The site on the target, a DUF2795 domain-containing protein from Halobacteria, posed a mixed chemical problem. Nonpolar side chains lay beside glutamates and exposed backbone, and covering such a surface displaces water from groups that then need new partners.

Target sequence: MGAITLNELTDRLATLSYPVSLETVDRELGDTTLQLADGETTIGETLELVGTDRFDSENELESELFGALPRNAVGEPYQSEGEG

Starting minibinder, 94 residues: SLAEKYKKILERSVENMPDFAEQAEKYDDNILAKAVAAANFLFEKRSKYLSKKDKKEIVEASIKVAEEIKEKVKDEKAKKEIEENIEKLKALIN

Co-folded model of the target and the binder:
């Protein structure tokens, strides 16, 4: 399936009918690739890290996804072992 | 426990924000603003499940990073959105 950036995420999530279950999001969008600054993930992989299995709005789903994004793909600068 | 789960989720959200700040040139200003707004949304939803100490520590860390993101954002609308969300975060610990 195609890849999208975070700019396109809102529109893609808006295609769902809310409230929506995690299972439905995974089925409909789980294979969608999210391209980030230093790598990529999929919506399905990101959903594994969210804290709820139901989303009452697009804003809620998008917020949960943002909070679950993998750090190494978002943009780990260069000091992953911390500031010395 | 539910409190431990939500603490970890909120900590992850705060840890992602520095990465957005470090790579700010690779993200549109509206995405940087959304990262701050998302953190605020998750805190508004879940901070009540945290101890007062944990809530204060995590929210204060989020505010500090949100200020860093704000300084890298050039679009005035996005900057105003970040400022509004910083004020909401501050209200959570008052």
């Amino acid at each position: 399936m195609g890849a999208i950036t975070l700019n396109e995420l809102t529109d893609r999530l808006a295609t769902l009918s809310y409230p929506v279950s995690l299972e439905t999001v995974d089925r409909e969008l789980g294979d969608t690739t999210l391209q980030l600054a230093d790598g990529e993930t999929t919506i399905g992989e990101t959903l594994e890290l969210v804290g709820t299995d139901r989303f009452d709005s697009e804003n809620e789903l998008e917020s949960e996804l943002f909070g679950a994004l993998p750090r190494n793909a978002v943009g780990e600068p260069y000091q992953s072992e911390g500031e010395g | 426990s539910l409190a431990e789960k939500y603490k970890k989720i909120l900590e992850r959200s705060v840890e992602n924000m520095p990465d957005f700040a470090e790579q700010a040139e690779k993200y549109d200003d509206n995405i940087l603003a959304k990262a701050v707004a998302a953190a605020n949304f998750l805190f508004e939803k879940r901070s009540k499940y945290l101890s007062k100490k944990d809530k204060k520590e995590i929210v204060e860390a989020s505010i500090k990073v949100a200020e860093e993101i704000k300084e890298k954002v050039k679009d005035e609308k996005a900057k105003k959105e970040i400022e509004e969300n910083i004020e909401k975060l501050k209200a959570l610990i008052n």

All structures and effects were computed, not measured, with each outcome derived by comparing predicted interfaces.

At the start, binder helix 1 ran past target G51, A68 and R71, and the following loop met target L6, N7 and A37. Binder helix 2 lay along target E60 to F66. Each mutant was made from the current lead, the best binder design up to that point.

## Mutant 1: D28E

Binder D28, in the loop, hydrogen-bonded to target N7. D28E appeared to have no effect on predicted binding. The longer glutamate kept the bond and rested against N7, while binder R46 reached target G51, but these additions apparently counted for little. The starting design remained the current lead.

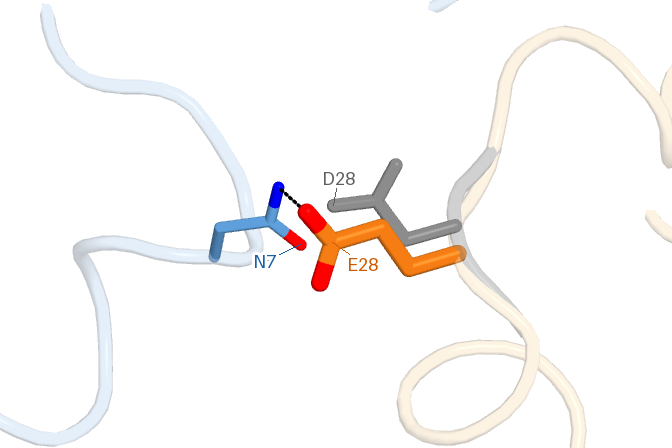
D28E beside target N7, with the old side chain gray, the new one orange and target residues blue. Each close-up shows one of several predicted models, with close polar atoms joined by dashes; the text counts only contacts that most of the models share.

## Mutant 2: A38S

Binder A38, in helix 2, sat against target S63 and F66. With the current lead as the baseline, A38S kept predicted affinity about level. Serine made the same contacts, probably because it is nearly as small as alanine, and was not adopted.

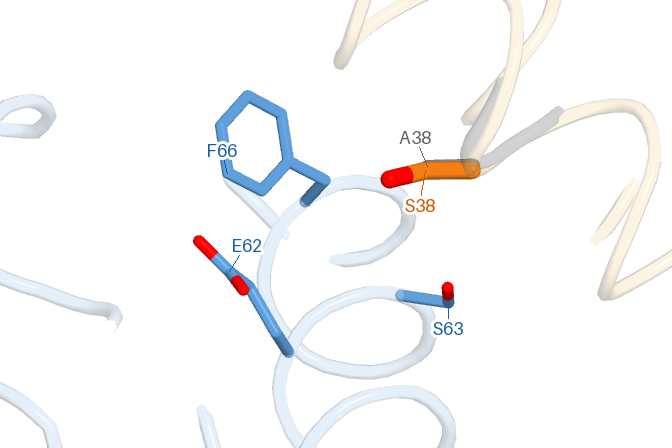
A38S with target E62, S63 and F66.

## Mutant 3: D28S

D28S removed the binder carboxylate that bonded to target N7. Modelled binding held steady versus the current lead. Serine only grazed N7, which suggested that the hydrogen bond was dispensable. The lead kept D28.

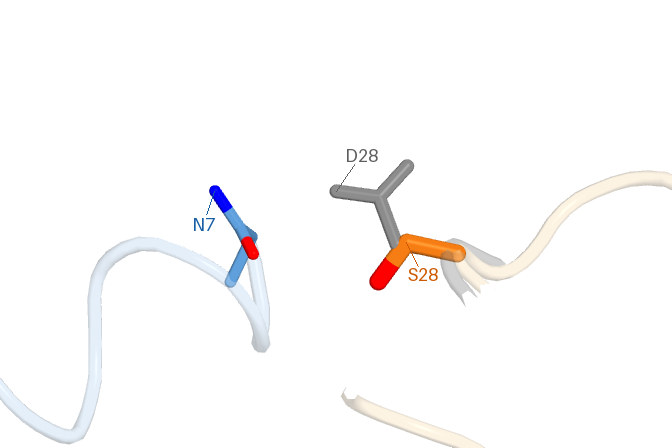
D28S near target N7, with the old binder superimposed on the new pose.

## Mutant 4: Q23N and R46Y

Binder Q23, in helix 1, touched target A37 and G75, and binder R46, in helix 2, formed a salt bridge with target E64. For the Q23N and R46Y variant, predicted affinity rose, and it became the current lead.

Y46 hydrogen-bonded to target E64 and lay against both that residue and target G51, whereas N23 made only glancing contacts. A ring that covered the exposed glycine while keeping a polar link to the glutamate was a plausible source of the gain, although neither replacement was tested alone.

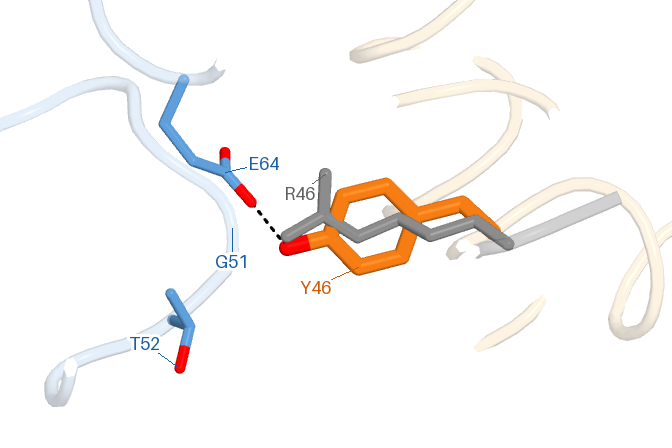
R46Y with target G51, T52 and E64.

## Mutant 5: E15K

Binder E15, in helix 1, only brushed target R71. Once E15K was introduced, the binder was predicted to be neither tighter nor weaker. K15 found no lasting partner. Binder N16 and D19 gained hydrogen bonds to the backbone of target G67 and N72, respectively, perhaps offset by lost contacts with target V74. The lead was unchanged.

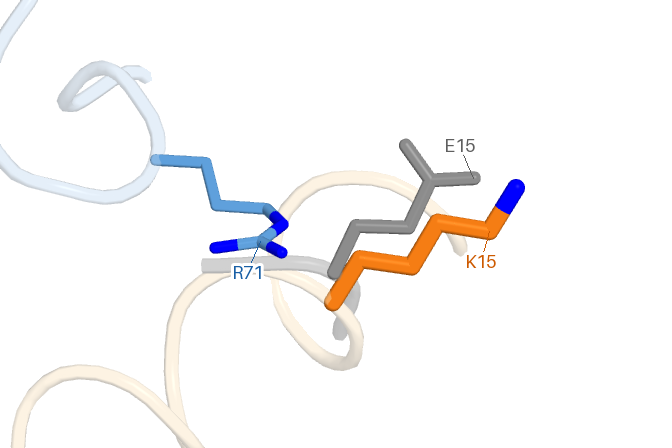
E15K near target R71.

## Mutant 6: E25D

Binder E25, in helix 1, had no stable contact with the target. E25D appeared to leave computed binding unaffected. Aspartate kept the charge and likewise stayed off the interface, and the lead stood.

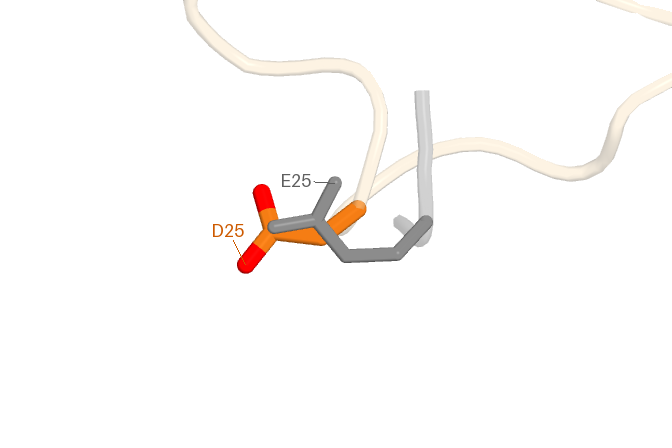
E25D, with no target residue near enough to draw.

## Mutant 7: D19E, N23Q and K34L

In helix 1, binder D19 touched target V74 and G75, and binder N23 skimmed the target loops. In helix 2, binder K34 hydrogen-bonded to target T10, paired with E62 and lay against F66. Relative to the current lead, D19E, N23Q and K34L together kept predicted affinity at baseline and were not carried forward.

E19 added contact with target R71, and Q23 settled back onto target A37 and G75. L34 retained only target F66. Either the lysine's polar bonds mattered little or gains elsewhere masked their loss.

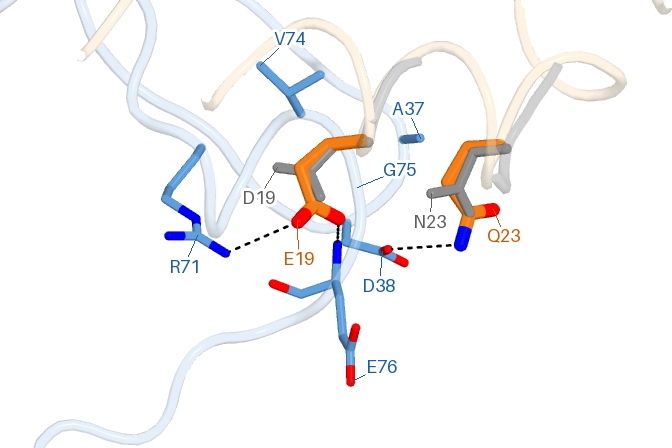
D19E and N23Q with target A37, D38, R71, V74 and G75.

## Mutant 8: E44K

E44K reversed the charge of a binder helix 2 residue that had no steady partner on the target. Predicted binding stayed about the same. Lysine also failed to engage, presumably lying too far from the target's glutamates, and the lead kept E44.

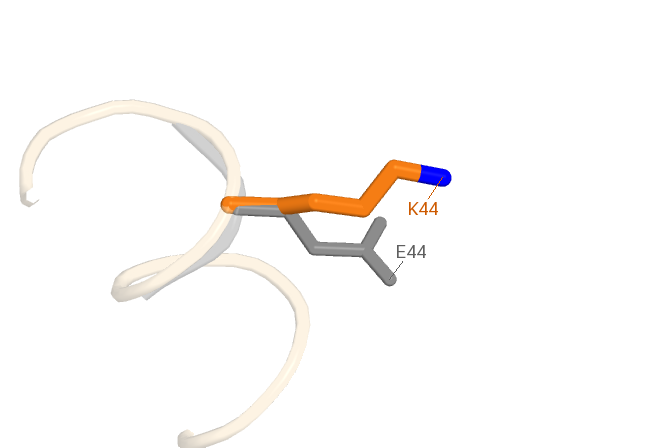
E44K, with no target residue within drawing range.

## Mutant 9: R12K, N16T and N30S

In helix 1, binder R12 rested on target L49 and A68, and binder N16 bonded to the backbone of target L69. Binder N30, in helix 2, grazed target N7. For the R12K, N16T and N30S variant, modelled affinity stayed level, and the lead was retained.

K12 kept target A68 and bonded to the L69 backbone, T16 touched target V74, and S30 remained peripheral. Binder F20 also gained contact with target L69. One backbone hydrogen bond may simply have substituted for another.

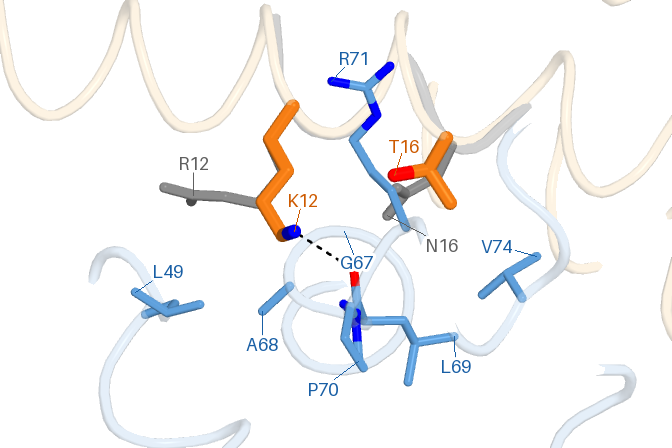
R12K and N16T with target L49, A68, L69 and V74.

## Mutant 10: E15K, E25D and N40Q

Binder E15 lightly touched target R71, while binder E25 and N40, the latter in helix 2, had no lasting contacts. E15K, E25D and N40Q were combined, and the predicted outcome was a gain of affinity. All three entered the current lead.

None of the new side chains engaged the target firmly. Binder N23 settled against target A37, and the other shifts resembled those of mutant 5, so the contacts did not clearly explain the gain. Because E15K and E25D had each been neutral, N40Q or the combination may have been responsible.

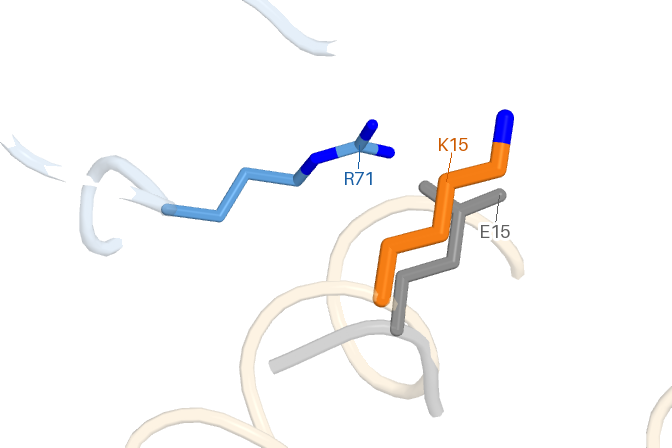
E15K in the triple mutant, near target R71.

## Mutant 11: N23L, Y27F and D28P

Binder N23 touched target A37. In the loop, binder Y27 lay against target L6 and A37 and bonded to the A37 backbone, while binder D28 bonded to target N7. Once N23L, Y27F and D28P were introduced, the binder was predicted to be far weaker, and the mutant was dropped.

It could not be placed reliably on the target, so its contacts were unknown. Loss of the tyrosine hydroxyl, a proline constraining the loop, or the nonpolar leucine could each have contributed.

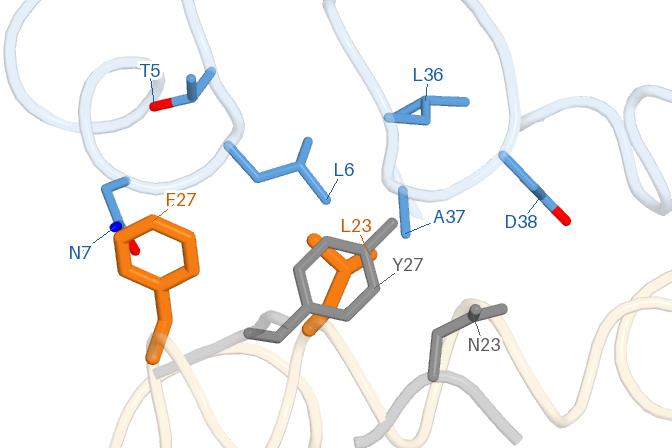
Y27F and N23L overlaid on the earlier pose, with target L6, N7, L36 and A37.

## Mutant 12: Y27R and A35V

Binder Y27 spanned target L6 and A37, and binder A35, in helix 2, touched target F66. Y27R with A35V appeared to impair predicted binding severely, and neither was kept.

R27 scarcely reached target A37 and V74, and the backbone hydrogen bond was gone. V35 still touched target F66, but binder F20 no longer did. Arginine may have been a poor substitute for the aromatic ring, or valine may have crowded the nonpolar cluster; the effects were not separable.

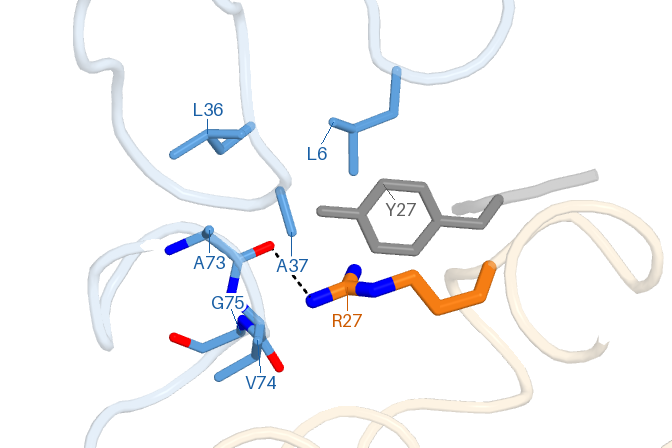
Y27R with target L6, L36, A37 and V74.

## Mutant 13: A38D

A38D replaced the binder methyl group facing target S63 and F66. Against the current lead, it lowered predicted affinity sharply and was discarded. No dependable binding geometry emerged. Since serine had been tolerated here, the likely problem was burying a larger, charged group against a phenyl ring on an already acidic target helix.

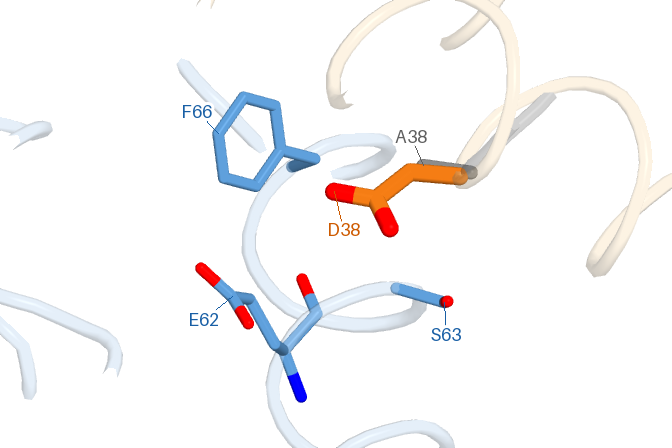
A38D overlaid on the earlier pose, with target E62, S63 and F66.

## Mutant 14: I9Y and K15E

In helix 1, binder I9 skimmed target L49, V50, G51 and G67, and binder K15 brushed target R71. With I9Y and K15E, modelled binding deteriorated versus the current lead, which was retained.

Y9 nevertheless covered target V50, G51, G67 and A68 and hydrogen-bonded to target E64, while E15 formed a salt bridge with target R71. Binder N16 and D19 lost their bonds to the backbone of target G67 and N72. The bulky ring may have shifted helix 1, but the contacts offered no clear explanation.

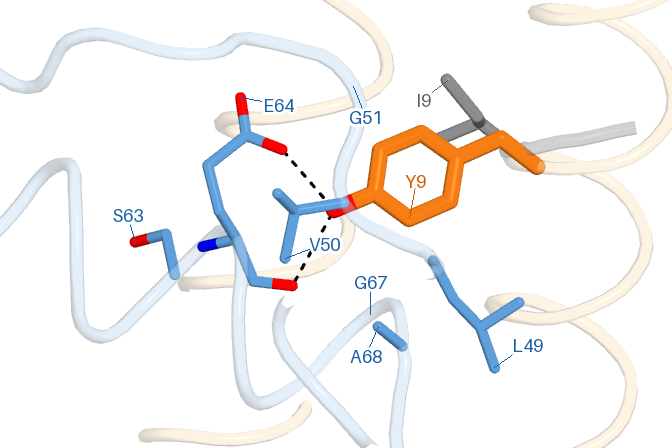
I9Y with target V50, G51, E64, G67 and A68.

## Mutant 15: K15R and K45S

Binder K15 was in marginal contact with target R71, and binder K45, in helix 2, formed salt bridges with target E60 and E64. For the K15R and K45S variant, predicted affinity fell, and the lead stood.

R15 lay against target R71, and S45 had no stable partner. Losing the salt bridges was a likely cause, although bringing two arginines together may also have been costly.

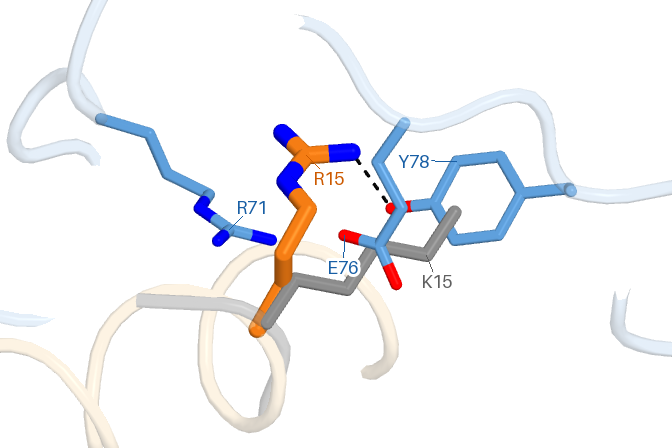
K15R with target R71, E76 and Y78.

## Mutant 16: P18V

Binder P18, in helix 1, made no persistent contact with the target. The predicted outcome of P18V was a gain of affinity, and it was adopted. V18 also stayed off the target, and binder D19 lost its bond to the target N72 backbone, so the contacts did not account for the result. Valine restores the backbone NH that proline lacks and may have steadied the helix.

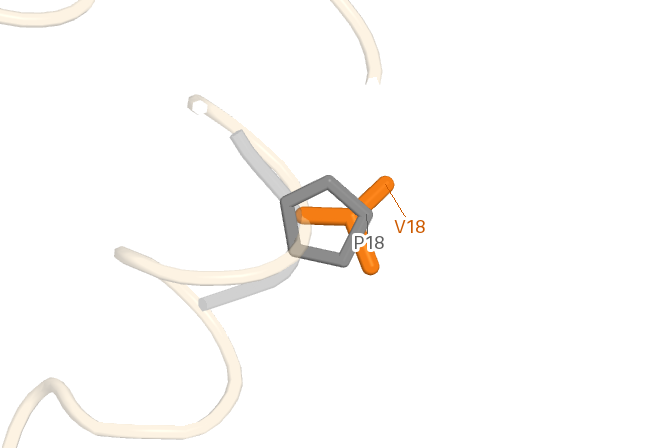
P18V, with no target residue close enough to show.

## The final design and what the predictions favored

Mutant 16 was the best design overall. It carried E15K, P18V, Q23N, E25D, N40Q and R46Y, had a confidently modelled interface, and was predicted to bind far better than the start.

Final sequence: SLAEKYKKILERSVKNMVDFAENADKYDDNILAKAVAAAQFLFEKYSKYLSKKDKKEIVEASIKVAEEIKEKVKDEKAKKEIEENIEKLKALIN

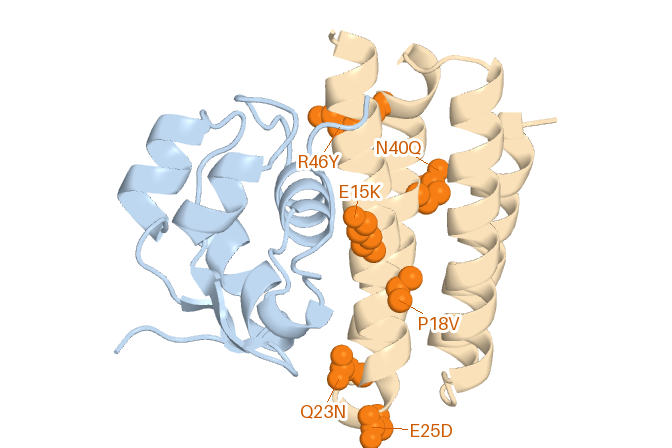
The final complex, with the target pale blue, the binder pale orange and side chains that differ from the start as orange spheres.

The predictions favored a nonpolar center, with binder F20, I31 and A35 around target F66 and a small, uncharged residue at binder position 38. On one flank, they favored binder Y27, whose ring and hydrogen bonding suited target L6, A37 and R71. On the other, binder F41 and L42 covered target S63, a positive K45 paired with target E60 and E64, and an aromatic, hydrogen-bonding Y46 met target G51 and E64. Helix 1 fared better with valine than proline at position 18, and it presented N16 to the target backbone and D19 to target R71.

Binder position 28 tolerated glutamate or serine, and position 44 tolerated a charge reversal. The clearest thing to avoid was aspartate at binder position 38. Replacing Y27 or K45, or placing tyrosine at position 9, was also disfavored, though each was tested only alongside other replacements. Additional contacts did not reliably bring better predicted binding.